# Reshaping a nanobody against a YdhG-like protein

Our target was a YdhG-like domain-containing protein.

Target sequence: MTVVDDYISEFPEQTQSIMQQMRTIIHQEAPGVKEKISYGMPTFFTNGNLVHFAGYKKHIGFYPAPSAISQFEDQLKEYKYAKGSVQFPLNQPIPYDLIRKMVQFRVKESDL

Starting nanobody, numbered sequentially along the chain: EVQLVESGGGLVQAGGSLRLSCVASGITIEDRLMAWYRQPPGNERDWVATIVDGGTFYADSVKGRFTVSRDNAKNTLYLQMNSLEPEDTATYYCWDMDDRIWGQGTLVTVSS

A model of the two together, with the target as the first chain:
């Protein structure tokens, strides 16, 4: 059991499933990425932090850095987002293809 | 230029309380991930608390004693520290994830 496993285990079953799928996407797009807890949330890193996510009562928070938010802003207009974060409501389909593209962008930007 | 300036540190007896402030300039802290860290003498910086839009998170060692908050009108992050223990002695730093900026720190000394 990793620290990220422990984090995910504290959530309702639906939220756990979503987080495990996001985790899988991150590992697929960033081979060799490592996991830790930073800021109280799952963090995926190489030489520096790549992306984070966190579970909340009604949404998932995704933190792909300001550059990824800026790059994909047109596709984020339907979500609540800020300079370095976006919220995906749990009562709507999670946009896994968009998440994948944002992770891919961060990998290229981080020389992974 | 982004700056974070901590204040409110000082000497306090065990069991006492302090409120730390972190005034931000060059950014608006609303909706950002902001965090408090602390560096005990001779040790690495340890995560203390995080505030995001939608939640707060705390290290186990401070849960129930510390509260992170922000006043968006004053562009200021706070850390309310209650039931202080000598082990809470450290330099406390605020952190902004999006711009990766640390403050200069404020020293808290808890005497027995």

Every structure and binding outcome here was predicted by computation, and none was measured.

## Around the binding loops

The first mutant of the nanobody was Leu33→Phe + Asp98→Glu. Leu33, in CDR1, lay against the target's Tyr39 and Met41, while Asp98, in CDR3, touched Pro66 and Lys83 and hydrogen-bonded to the Gly84 backbone. The pair was predicted to be harmless but no help, and was dropped. Phe33 additionally reached the target's Tyr63, and Glu98 lost the hydrogen bond, so a gain may have offset a loss.

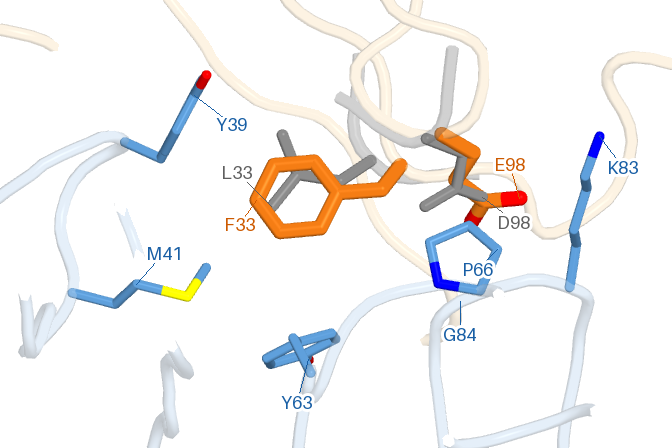
Leu33→Phe + Asp98→Glu near the target's Tyr39, Tyr63 and Lys83, with old side chains gray, new ones orange and target residues blue. The close-ups each come from a single predicted structure, whose polar contacts are dashed; a bond that most other predictions lack is treated as absent in the text.

Phe57→Trp enlarged a CDR2 ring that rested on the target's Met41 and Tyr56. This mutant was predicted to bind far more weakly than the start. Trp57 kept only Tyr56, and the target's Tyr39 lost its contact with binder Leu33 and its hydrogen bond to binder Trp95. The extra bulk probably shifted the fit.

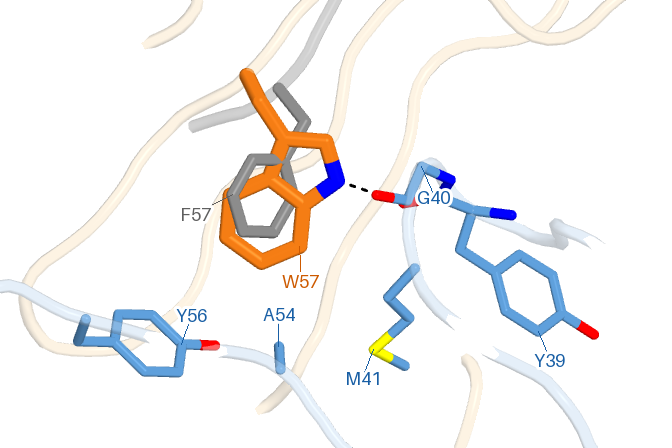
Phe57→Trp beside the target's Met41 and Tyr56.

Nearby, Gly55→Ser added a side chain where CDR2 only grazed the target's Tyr56. It was predicted to be very harmful. Serine settled against Tyr56, but binder Asp53 lost its salt bridge to the target's Lys80. Perhaps this loop needed a backbone shape that glycine adopts most easily.

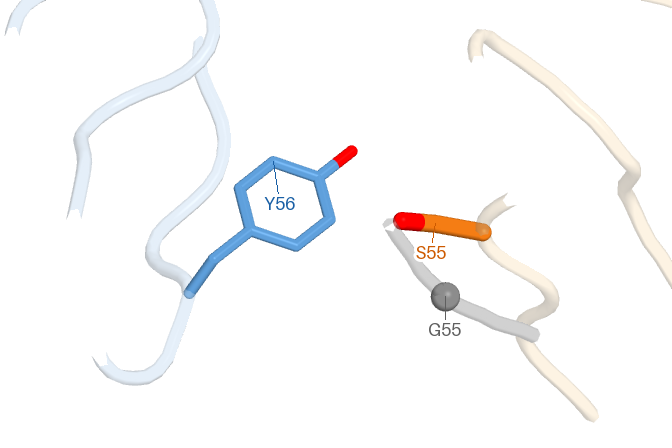
Gly55→Ser beside the target's Tyr56.

Over in CDR1, Asp31→Leu replaced an acid that hardly reached the target's Ala82 and Ser85. The mutant was predicted to bind more tightly and became the best design so far. Leu31 leaned on the target's Lys80, plausibly using the hydrocarbon stretch of that long side chain, and binder Met97 gained the target's His52.

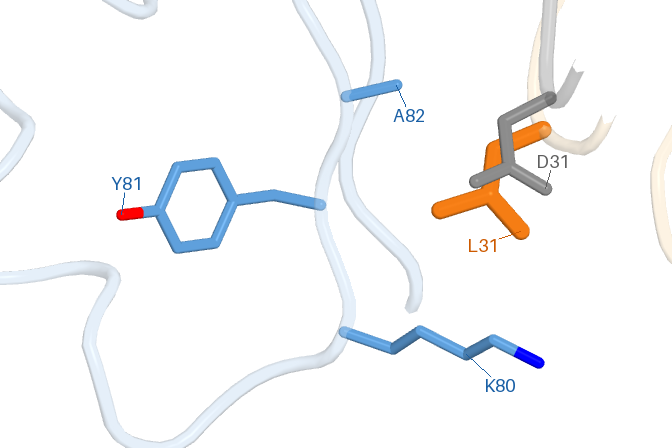
Asp31→Leu with the target's Lys80, Tyr81 and Ala82.

## The acids facing the target's lysines

With Leu31 in place, Asp98→Glu + Asp99→Leu altered adjacent CDR3 acids. Asp98 touched the target's Lys83 and bonded to the Gly84 backbone, and Asp99 formed a salt bridge with Lys83. Together the substitutions were predicted to be very harmful. The complex could not be modelled reliably, which left no new contacts to interpret.

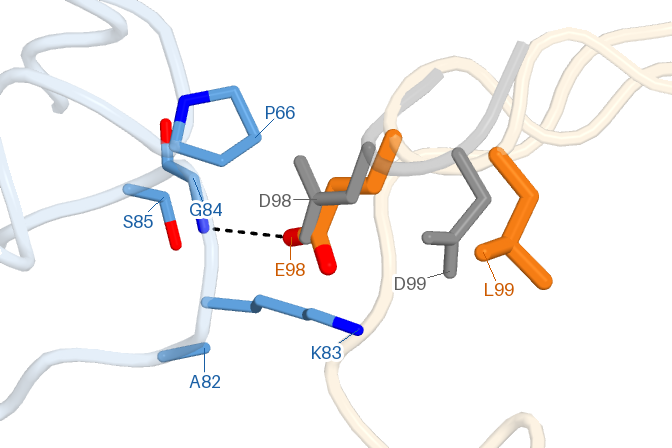
Asp98→Glu + Asp99→Leu with the target's Pro66, Lys83 and Gly84.

What about Asp99→Tyr, changing only the salt-bridge partner of the target's Lys83? Much weaker binding was predicted. The ring lay against the lysine, but that packing apparently could not replace the attraction between opposite charges.

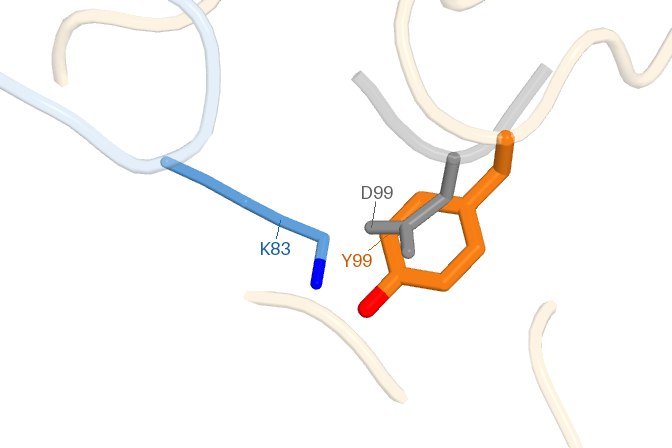
Asp99→Tyr facing the target's Lys83.

Asp98→Glu then came alone, lengthening the acid bonded to the target's Gly84 backbone. This was predicted to be very harmful. Glu98 touched Lys83 and Gly84 without making the hydrogen bond. Since the charge was unchanged, length seemed to be the problem, a cost that Phe33 may have masked in the first mutant.

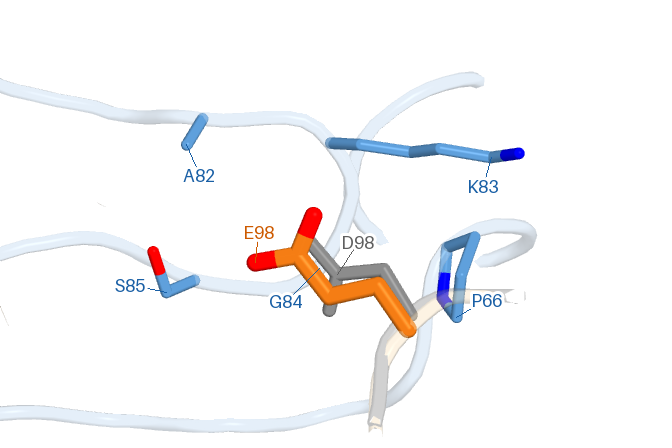
Asp98→Glu beside the target's Lys83 and Gly84.

In CDR2, Asp53→Tyr replaced an acid that paired with the target's Lys80 and hydrogen-bonded to Gln87. The mutant was predicted to bind much more weakly. Tyr53 touched the target's Lys80 and His59, with a backbone hydrogen bond to the latter, but this seemed poor compensation for the lost polar interactions.

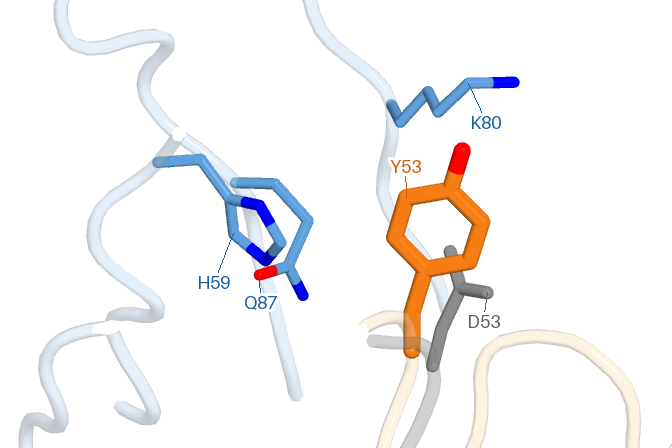
Asp53→Tyr among the target's His59, Lys80 and Gln87.

Phe57→Tyr + Asp99→Asn changed both the ring lying on the target's Gly40 and Tyr56 and the acid paired with Lys83. The combination was predicted to be very harmful. Tyr57 added a hydrogen bond to Tyr56, while Asn99 reduced the salt bridge to a hydrogen bond. The missing charge was a likely culprit, though neither substitution was tested alone.

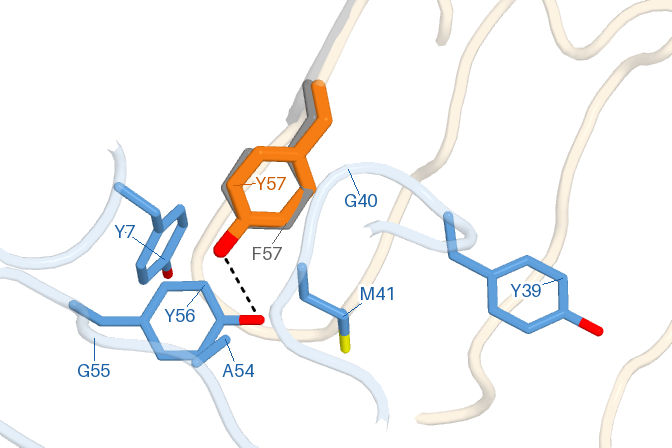
Phe57→Tyr near the target's Gly40 and Tyr56.

## Around the target's Tyr39 and Gly40

Leu31→Ile + Phe57→Gln altered the leucine on the target's Lys80 and the ring on Gly40 and Tyr56. This mutant was predicted to bind far more weakly. Ile31 moved to the target's Tyr81 and Ala82, and Gln57 hydrogen-bonded to its Tyr7. Binder Asp98 gained hydrogen bonds, but binder Leu33 and Thr50 stopped packing against Tyr39, suggesting an unfavorable shift across the interface.

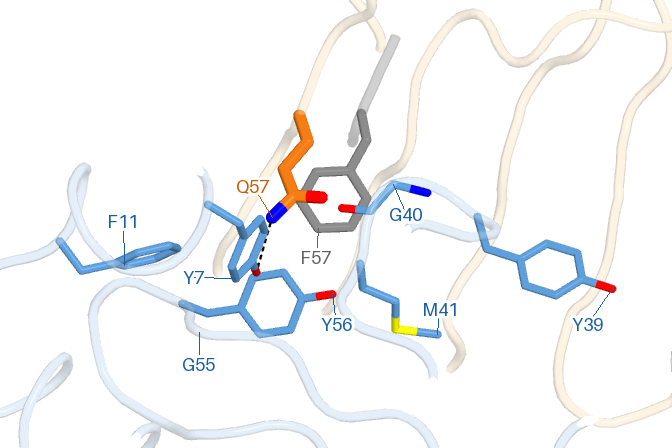
Phe57→Gln with the target's Tyr7, Gly40 and Tyr56.

Next came Leu33→Phe + Phe57→Ile, where Leu33 had touched the target's Tyr39 and Met41, and Phe57 its Gly40 and Tyr56. Predicted to be helpful, the pair joined Leu31 in the best design so far. Binder Phe33 and Val52 both reached the target's Tyr63, Ile57 kept only Gly40, and Leu31 now met Ala82.

Binder Asp53 traded its salt bridge for a backbone hydrogen bond with the target's Gln87, and Asp98 lost its bond to Gly84, so neither lost interaction was indispensable. Better packing around Tyr63 may explain the gain, but the credit belongs to both substitutions together.

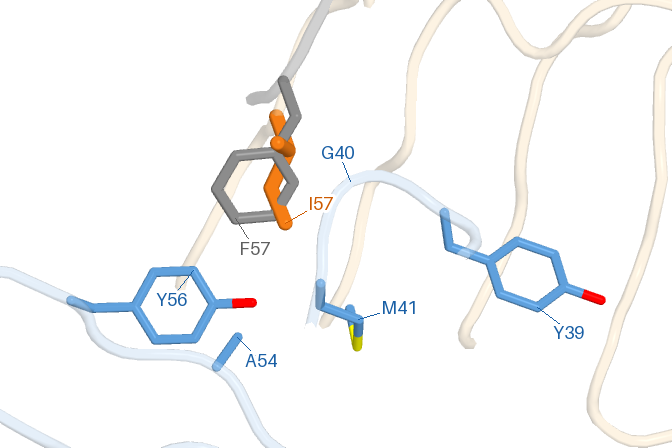
Phe57→Ile near the target's Gly40, Met41 and Tyr56.

Phe33→Pro then removed the ring spanning the target's Tyr39, Met41 and Tyr63. It was predicted to be very harmful. Proline kept only Tyr63, and Tyr39 also lost packing from binder Thr50 and its hydrogen bond to Trp95. Proline was probably too short here, and may have distorted the backbone.

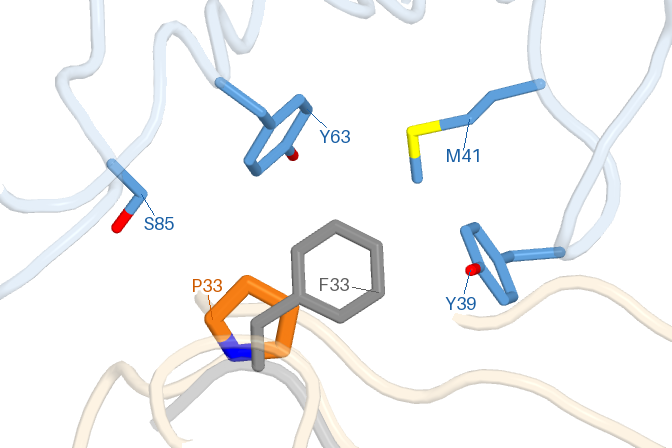
Phe33→Pro with the target's Tyr39, Met41 and Tyr63.

Ile57→Trp put a large ring where isoleucine touched just the target's Gly40. The mutant was predicted to bind more weakly. Trp57 added the target's Met41, Ala54 and Tyr56, yet binder Asp53 lost its hydrogen bonds to Gln87. As before, tryptophan here seemed to disturb interactions elsewhere.

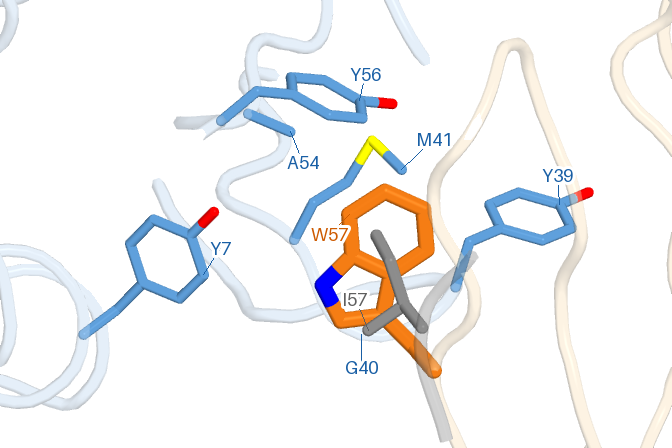
Ile57→Trp among the target's Gly40, Met41, Ala54 and Tyr56.

In CDR3, Trp95→Arg replaced a ring that both pressed against the target's Tyr39 and hydrogen-bonded to it. The prediction was for far weaker binding. Arg95 found no stable partner. Arginine can donate hydrogen bonds too, but it presumably lacked the broad, rigid surface that held the tyrosine.

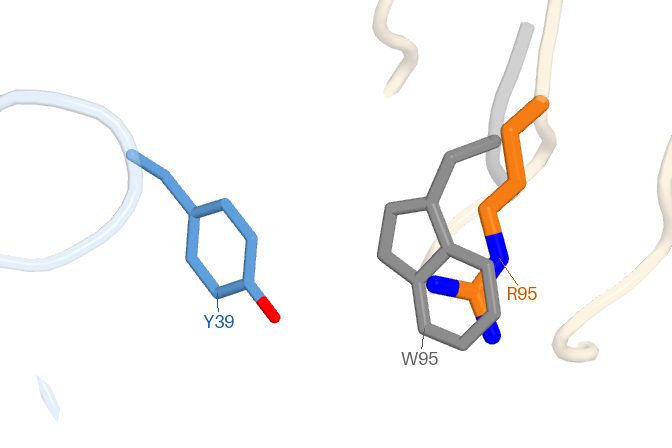
Trp95→Arg beside the target's Tyr39.

## CDR1 along the target's Ala82 and Lys83

Leu31→Ile, now alone, moved the branch point of the side chain touching the target's Ala82. It was predicted to be very harmful. Ile31 still touched Ala82, and binder Asp53 even regained its salt bridge to Lys80, so the contacts did not explain the result.

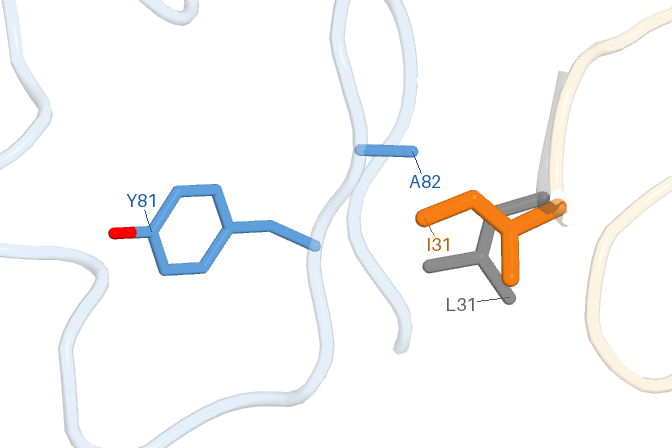
Leu31→Ile beside the target's Tyr81 and Ala82.

Leu31→Arg + Ile57→Leu changed the residues on the target's Ala82 and Gly40, respectively. This mutant was predicted to bind about as tightly as the best design so far, and was not kept. Both contacts survived, with Arg31 adding a hydrogen bond to the target's Tyr81 backbone and Leu57 reaching Met41 and Tyr56. Extra contacts alone were evidently not enough.

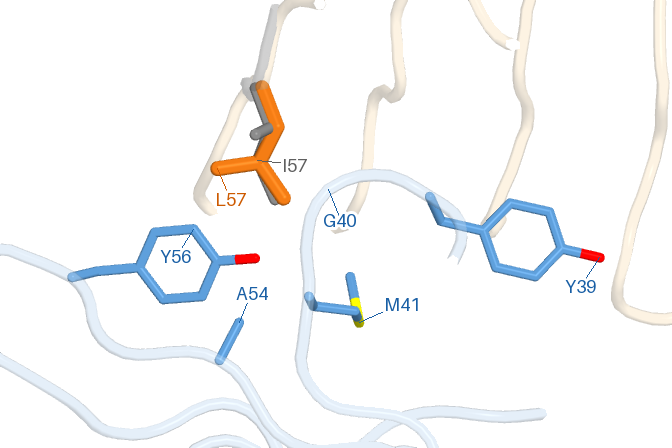
Ile57→Leu with the target's Gly40, Met41 and Tyr56.

Arg32→Asn replaced a CDR1 arginine that sat close to the target's Lys83. The substitution was predicted to be helpful and was carried into the best design so far. Asn32 only brushed the lysine, while binder Ala35 gained the target's Tyr39 and Asp98 regained Pro66. The likely benefit was relief of repulsion between positive charges.

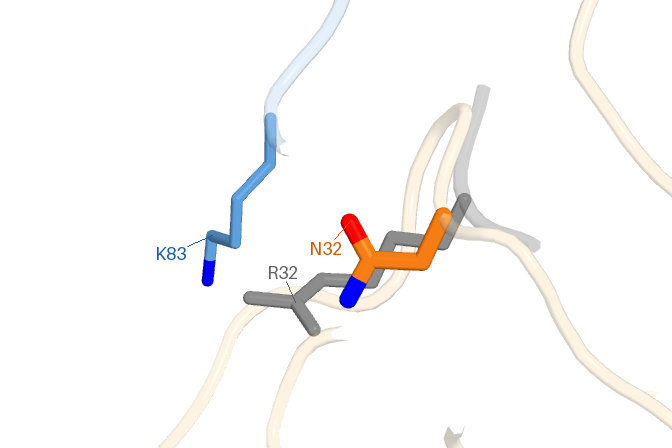
Arg32→Asn facing the target's Lys83.

## Beside the target's Tyr39 and His52

Ala35→Pro changed the small residue at the end of CDR1 that lay against the target's Tyr39. This was predicted to be very harmful, and no dependable arrangement of the complex emerged. Proline lacks a backbone amide hydrogen and may have disrupted the nanobody's strand here.

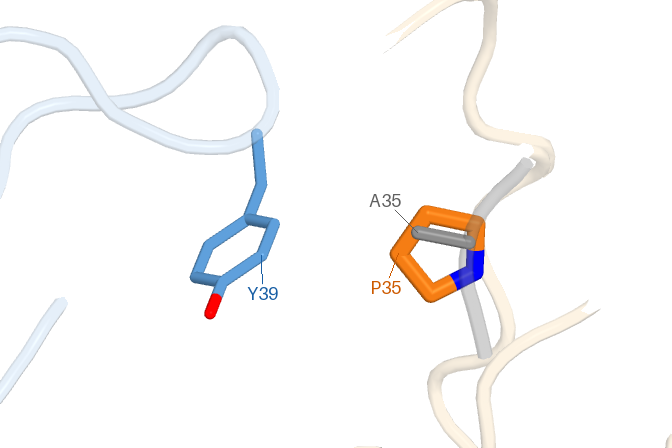
Ala35→Pro with the target's Tyr39.

Met97→Ser shortened a CDR3 side chain that touched the target's Tyr39 and His52. The mutant was predicted to bind much more weakly. Ser97 made no lasting contact, and binder Leu31, Phe33 and Ala35 lost the target's Ala82, Tyr63 and Tyr39, respectively. Methionine probably filled space that helped seat the other residues.

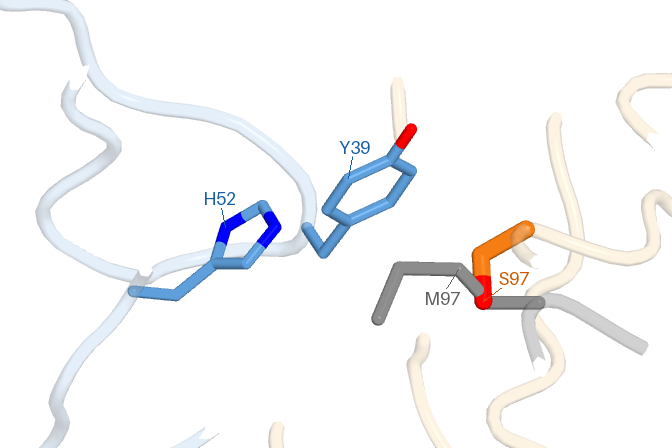
Met97→Ser near the target's Tyr39 and His52.

## The whole interface

The best design overall carried Asp31→Leu + Arg32→Asn + Leu33→Phe + Phe57→Ile. It was predicted to bind far more tightly than the start, with a confidently modelled interface.

Final sequence: EVQLVESGGGLVQAGGSLRLSCVASGITIELNFMAWYRQPPGNERDWVATIVDGGTIYADSVKGRFTVSRDNAKNTLYLQMNSLEPEDTATYYCWDMDDRIWGQGTLVTVSS

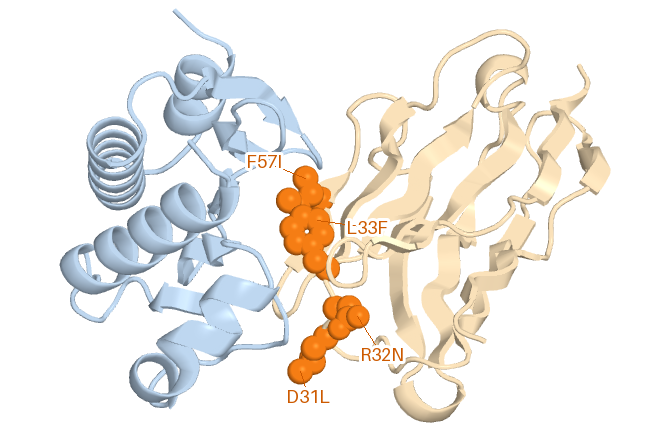
The final complex, with the target pale blue, the binder pale orange and the substituted side chains as orange spheres.

So what did this target want? The predictions favored enclosing its Tyr39 with the binder's aromatic Phe33, Tyr37, Trp47 and Trp95, small Ala35 and long, nonpolar Met97, with hydrogen bonds from Thr50 and Trp95. Binder Phe33 and Val52 extended that packing to the target's Tyr63.

Near the target's Lys83, they favored aspartates at binder positions 98 and 99 and neutral asparagine at 32. Elsewhere on the binder, they preferred Asp53 facing the target's Gln87, glycine at 55, leucine over aspartate or isoleucine at 31 and, alongside Phe33, a medium-sized aliphatic residue at 57.

They argued against tryptophan at 57, proline at 33 or 35, losing the charge at 99, and stripping packing from the target's Tyr39. An added contact was often not worth what it disturbed elsewhere.